Sequence changes in a nanobody against a bacterial Zn-ribbon-containing protein

The target sequence, possibly one domain of the protein: MKTLGSFINKKTLSRGVVIDQQSVFYVFQIVIKDEYGRQGLENIVPISFRDRKIFLKTGSSFWENEILLKRKQIVAKINKEIGGEEIMDVVISQ

The starting nanobody: QVQLAETGGGLVQPGGARTLSCAASESLGRGYNTGWYRQAPGKPRELVAEISSYGRTYYGDSLKGRFTISRDNAANTVNLQMNNLAPEDTALYYCNALRLTPFGRRDYWGQGTQVTVSS

Modelled complex:
């Protein structure tokens, strides 16, 4: 089933794909929903995408710790869904 | 708009079992996380069980083992098997369906079905 790829807004340049913040947030939320379910979505919120990093707000120190523990896995899952190495990191904002 | 209808509630003796079923107006296997939540009087609503569209399950604290969530794609239902019921399981049980789109979150709730555990 080809659901995520058909929803991601991509513009292809001769040297690569440019992906917008709305598409990055959508993929991020899909990954969080799959990893943590509804409670993850309610407690882990993407607030900006810049410098190849997704900046997050969390609802508690518990959710901060969950993200830090699985940080690399989350980044890898996001990049897999995007179909490229577009995301370098996820960062918890104050 | 997804409409959700819960069935299977009612009065149950302690130690008993019951299956709740949530029927949906569209396919629950297409991008939906679906689940059961409950609310007892004077308490906040809490997660009972959730199942992703890929079959991953999540349970409320200490409910795993007594309660089992499953999805029946042919019947388009999400079922909650509850075993060894106790008075503390008395609550209004709600079905929920949650889907993400690139344009927003689609979040649907049923009206709930009462489960009452008493002798």
């Amino acid at each position: 089933m080809k659901t995520l790829g058909s929803f991601i807004n991509k513009k292809t340049l001769s040297r690569g794909v440019v992906i917008d913040q709305q598409s990055v947030f959508y993929v991020f939320q899909i990954v969080i929903k799959d990893e943590y379910g509804r409670q993850g979505l309610e407690n882990i919120v993407p607030i900006s995408f810049r410098d190849r990093k997704i900046f997050l707000k969390t609802g508690s120190s518990f959710w901060e710790n969950e993200i830090l523990l699985k940080r690399k896995q989350i980044v890898a899952k996001i990049n897999k869904e995007i179909g490229g190495e577009e995301i370098m990191d996820v960062v918890i904002s104050q | 708009q997804v409409q959700l209808a819960e069935t299977g509630g009612g009065l149950v003796q302690p130690g008993g079992a019951r299956t709740l079923s949530c029927a949906a107006s569209e396919s629950l296997g297409r991008g939906y996380n679906t689940g059961w939540y409950r609310q007892a009087p004077g308490k906040p609503r809490e997660l009972v069980a959730e199942i992703s569209s890929y079959g991953r399950t999540y349970y409320g604290d200490s409910l795993k083992g007594r309660f089992t969530i499953s999805r029946d794609n042919a019947a388009n239902t999400v079922n909650l098997q509850m075993n060894n019921l106790a008075p503390e399981d008395t609550a209004l049980y709600y079905c929920n369906a949650l889907r993400l789109t690139p344009f927003g979150r689609r979040d649907y709730w049923g009206q709930g079905t009462q489960v009452t555990v008493s002798s």

The site was largely helical, running from target Tyr26 to about Leu41, with Gly37 in a loop. The nanobody's CDR1 met target Lys33, CDR2 lay along Asp34 to Arg38, and CDR3 reached Tyr26, Ile30, Arg38 and Leu41. Numbering is sequential along each chain rather than by an antibody scheme. Every structure and outcome here was predicted, and none was measured. Each design altered the current lead, initially the starting nanobody, and was compared with it.

1. L98F, in CDR3, was predicted to be strongly deleterious. Leu98 had rested against target Arg38, but with the larger ring no reliable binding pose emerged, leaving no contacts to explain the drop.

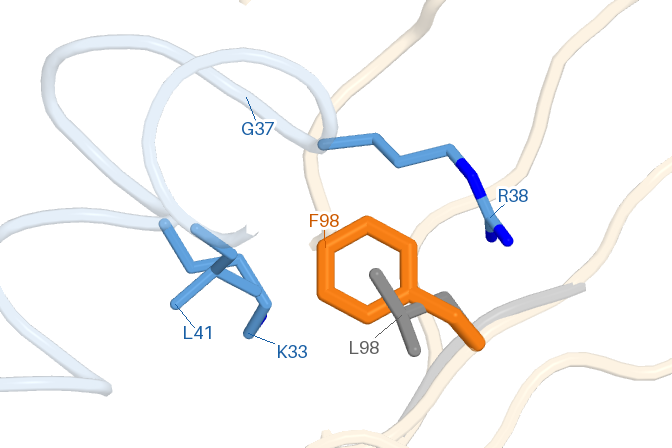
L98F laid onto the earlier design's pose, with the old side chain gray, the new one orange, and target Lys33, Gly37, Arg38 and Leu41 blue. Only one of the repeated predictions is pictured each time, with dashes for its possible hydrogen bonds; a bond that most other predictions lack is treated as absent in the text.

2. Y58F, in CDR2, was superior by the score and became the current lead. Tyr58 had hydrogen-bonded to the target's Asp34 backbone and lain against Tyr36 and Gly37. Phe58 extended that packing to Glu35, while binder Arg56 took up the backbone bond. The ring apparently mattered more than its hydroxyl.

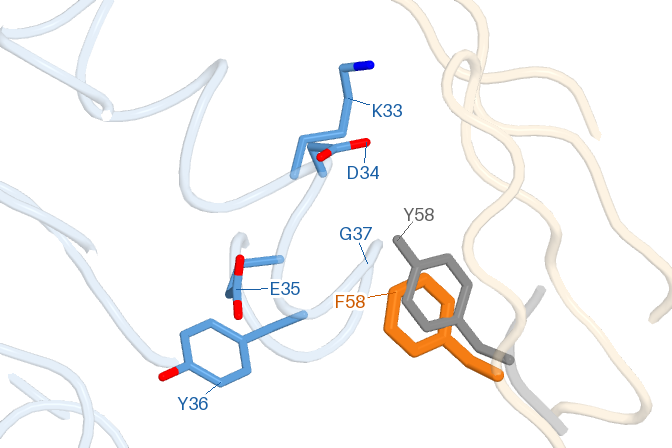
Y58F beside target Asp34, Glu35, Tyr36 and Gly37.

3. Y32N+D107W gave much lower predicted affinity. In CDR3, Asp107's salt bridge to target Arg38 gave way to tryptophan packing, and framework Tyr37 lost contact with that arginine. Position 32, in CDR1, only grazed target Lys33 before and after. Either change could have been responsible.

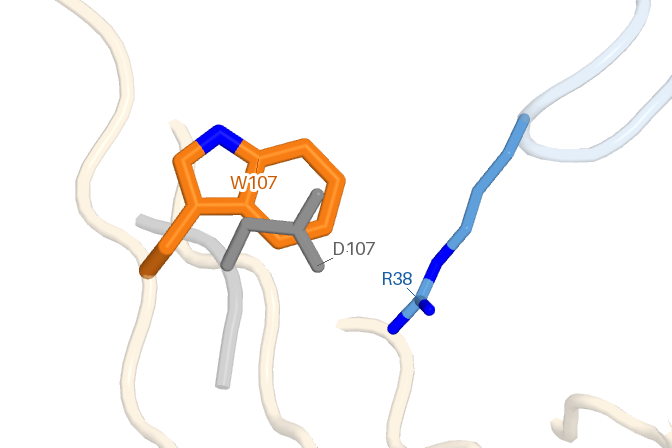
D107W beside target Arg38.

4. N33Y+T101L was far inferior by the score. Binder Asn33 had hydrogen-bonded to both the backbone and side chain of target Lys33. Tyrosine bonded to target Ile30 and Asp34 instead, and binder Gly31 lost its own bond to the lysine. In CDR3, Leu101 reached target Phe7, where threonine had only brushed Tyr26. Disrupting the bonds around the lysine may have outweighed these additions.

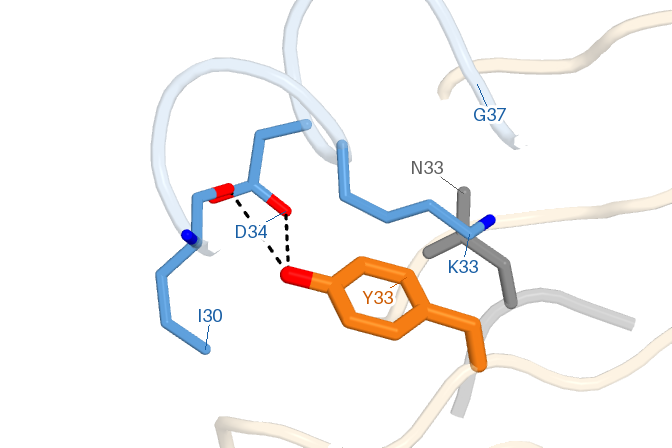
N33Y among target Ile30, Lys33, Asp34 and Gly37.

5. For R56N+F58D, predicted affinity was much lower. Asn56 kept the bond to the target's Asp34 backbone but lost arginine's salt bridge to Glu35. Asp58 gave up the ring's packing and scarcely reached target Gln39. A short, charged side chain near an acidic stretch was probably a poor substitute, though it was not tested alone.

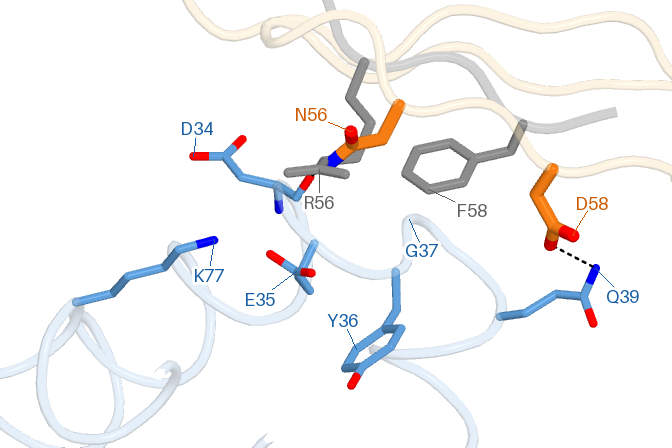
R56N+F58D near target Asp34, Glu35, Tyr36, Gly37 and Gln39.

6. F58Y+R105L was predicted to be highly deleterious. The restored tyrosine hydrogen-bonded to the target's Glu35 and Tyr36 backbone but packed only against Tyr36. In CDR3, Leu105 met target Leu41, shedding both arginine's repulsion with Arg38 and its salt bridge to Glu42. Design 2 suggested that the tyrosine accounted for some of the loss.

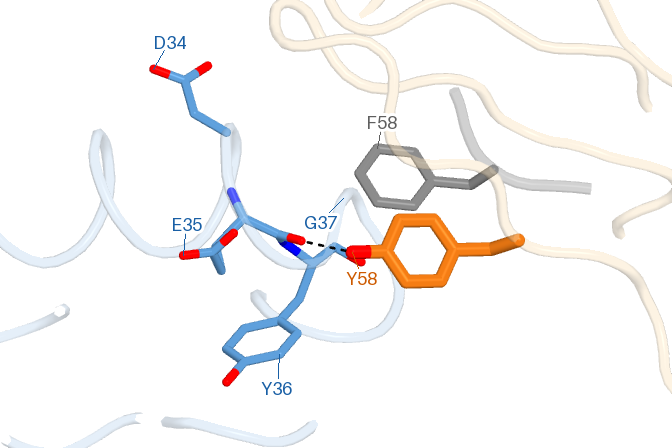
F58Y beside target Asp34, Glu35, Tyr36 and Gly37.

7. With Y54K+L98F, predicted affinity was higher, and this design became the current lead. In CDR2, Lys54 kept tyrosine's packing against target Asp34 and added a salt bridge to Glu81, while binder Ser52 and Ser53 gained hydrogen bonds to Asp34. Phe98 spanned target Lys33, Arg38 and Leu41, where leucine had reached only Arg38. Given design 1, the ring's effect seemed to depend on its context, which now included Lys54 and Phe58.

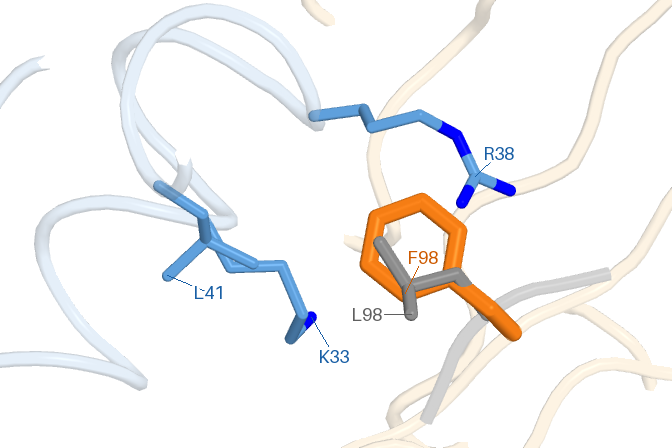
L98F among target Lys33, Arg38 and Leu41.

8. R56S was predicted to be neutral, and the current lead stayed. Serine lost the packing and salt bridge with target Glu35 and only skimmed Asp34, so that charge pair apparently contributed little overall.

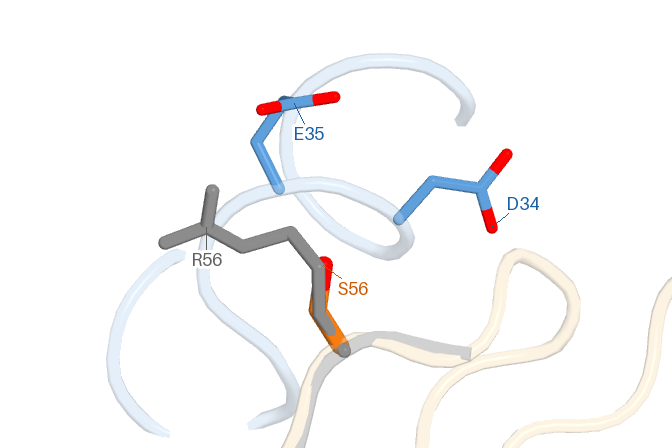
R56S near target Asp34 and Glu35.

9. R30M, in CDR1, left predicted affinity about the same and was not kept. Arginine had only grazed target Met1, and methionine made no lasting contact, as expected of a position at the rim.

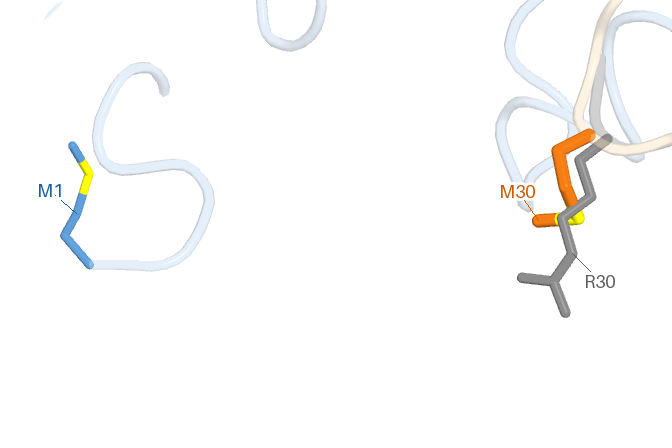
R30M near target Met1.

10. Y32M was inferior by the score. Neither side chain touched the target consistently, yet CDR2 contacts rearranged: binder Glu50 gained a salt bridge to target Arg38 but left Gly37, and binder Ser52 stopped packing against target Asp34. Tyr32 may have been supporting the shape of the loops.

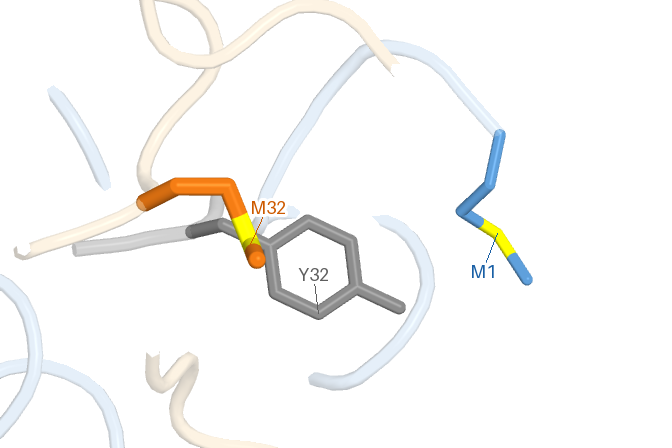
Y32M with target Met1.

11. D107Q was level with the current lead by the score and was set aside. A hydrogen bond replaced the salt bridge to target Arg38, suggesting that a polar partner sufficed without the charge.

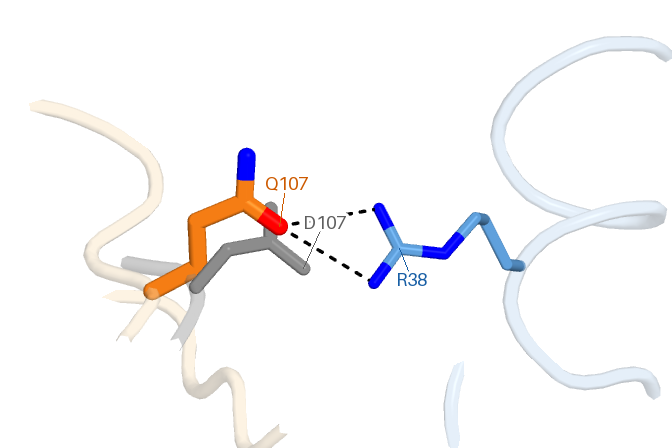
D107Q beside target Arg38.

12. G31R+Y32G lowered predicted affinity. Arg31 preserved glycine's backbone bond to target Lys33, and Gly32 just brushed that lysine. Binder Asn33 lost its bond to the lysine's backbone, however, and binder Glu50 and Ser52 lost the same packing as in design 10, hinting again at the missing tyrosine.

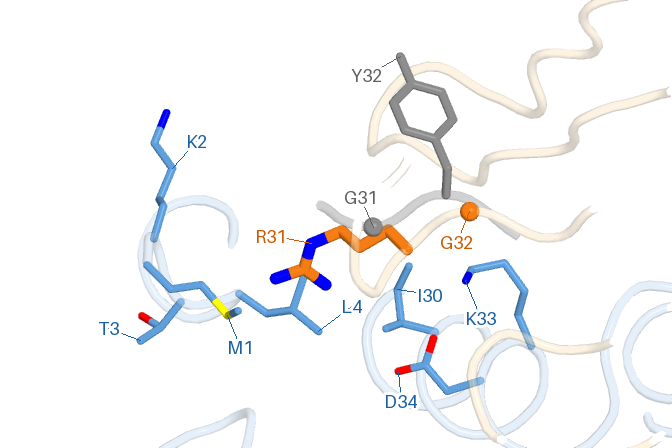
G31R+Y32G near target Ile30, Lys33 and Asp34.

13. F58L was predicted to be severely deleterious. Phenylalanine had covered target Glu35, Tyr36 and Gly37, whereas with leucine the complex could not be modelled reliably. This surface probably needed a flat ring, beyond mere hydrophobicity.

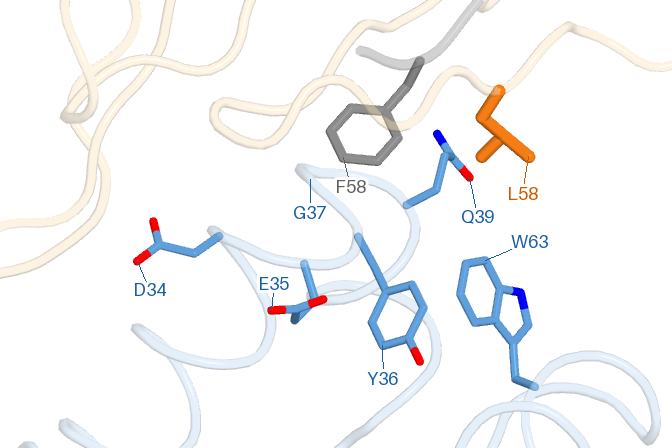
F58L near target Glu35, Tyr36 and Gly37.

14. Predicted affinity was lower for Y32L. Like tyrosine, leucine had no persistent target contact, but binder Glu50 and Ser52 again lost their packing against target Gly37 and Asp34. The recurrence supported an indirect, structural role for Tyr32.

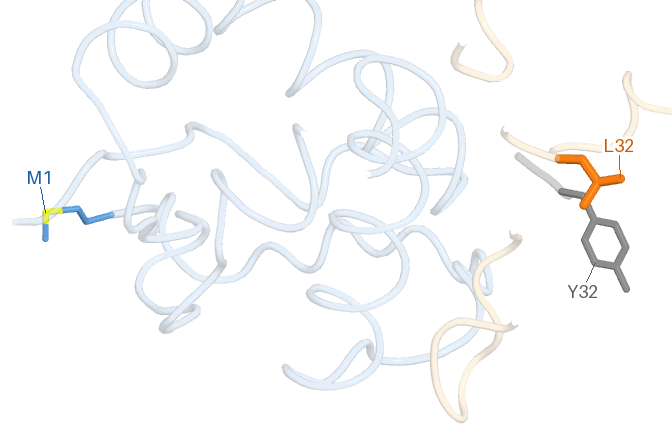
Y32L with target Met1.

15. R56P+R105L was predicted to be beneficial and became the current lead. Pro56 gave up the salt bridge to target Glu35 and only lightly touched it and Asp34. Leu105 sat loosely by target Arg38 and Leu41, removing a positive charge from beside Arg38. Less repulsion or a stiffer CDR2 could explain the gain, but neither change was isolated, and R105L had also been part of the much inferior design 6.

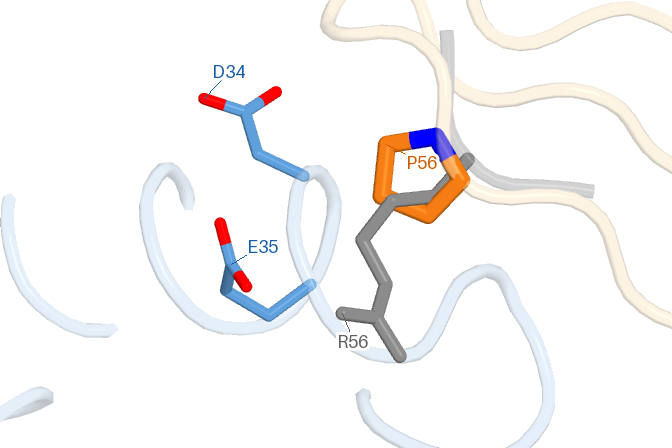
R56P near target Asp34 and Glu35.

16. P56R+F98D proved far inferior by the score. Asp98 formed salt bridges to target Lys33 and Arg38 but lost the ring's packing against them and Leu41. The pose shifted, Arg56 now met target Tyr36 and Glu66, and binder Asn33 lost its hold on target Lys33. Since earlier leads had tolerated Arg56, the aspartate was the likelier cause.

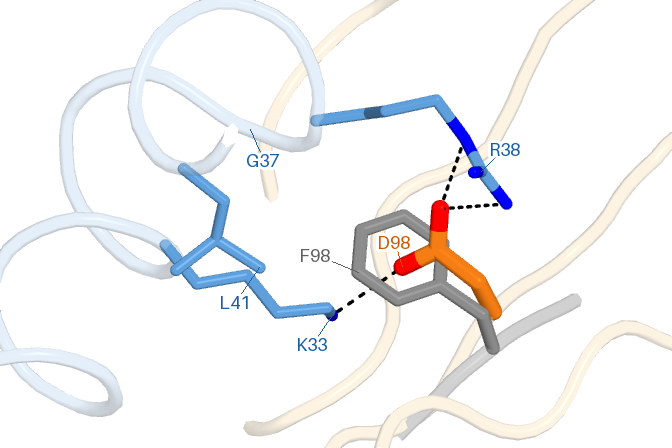
F98D among target Lys33, Gly37, Arg38 and Leu41.

Design 15 was the best overall, carrying Y54K+R56P+Y58F+L98F+R105L. Its interface was modelled with confidence, and its predicted affinity was far higher than that of the starting nanobody.

The final sequence: QVQLAETGGGLVQPGGARTLSCAASESLGRGYNTGWYRQAPGKPRELVAEISSKGPTFYGDSLKGRFTISRDNAANTVNLQMNNLAPEDTALYYCNAFRLTPFGLRDYWGQGTQVTVSS

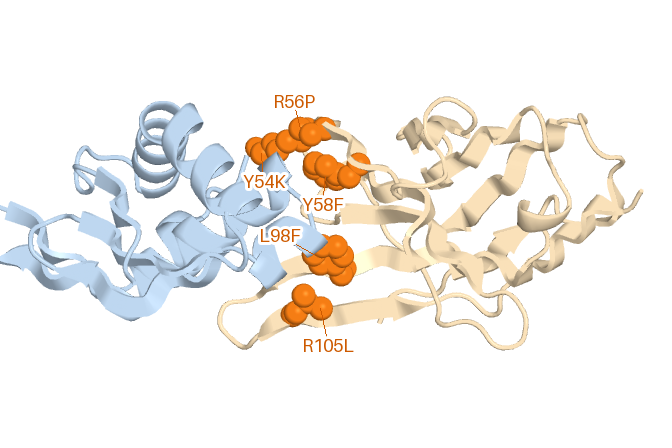
The final complex, with the target pale blue, the binder pale orange and side chains that differ from the start as orange spheres.

For this target, the predictions favored nonpolar packing surrounded by hydrogen bonds. Binder position 58 needed phenylalanine over target Glu35, Tyr36 and Gly37. Phe98 suited target Lys33, Arg38 and Leu41, though only alongside the CDR2 changes. Binder Leu100 and Pro102, never varied, covered the helix around target Ile30 and Tyr26.

Target Lys33 was held by the binder's Gly31 backbone and small, polar Asn33, and target Asp34 by binder Ser52, Ser53 and Lys54. Target Arg38 took polar partners in binder Tyr37, Glu50, Asn96 and either aspartate or glutamine at 107. Binder positions 30 and 56 could do without arginine, and Pro56 with Leu105 was favored as a pair.

The predictions argued against replacing binder Tyr32, despite its scant contact, and less conclusively against bulky rings at 33 or 107. Above all, they disfavored losing the ring at 58 or trading the packing at 98 for charge, even when new salt bridges formed.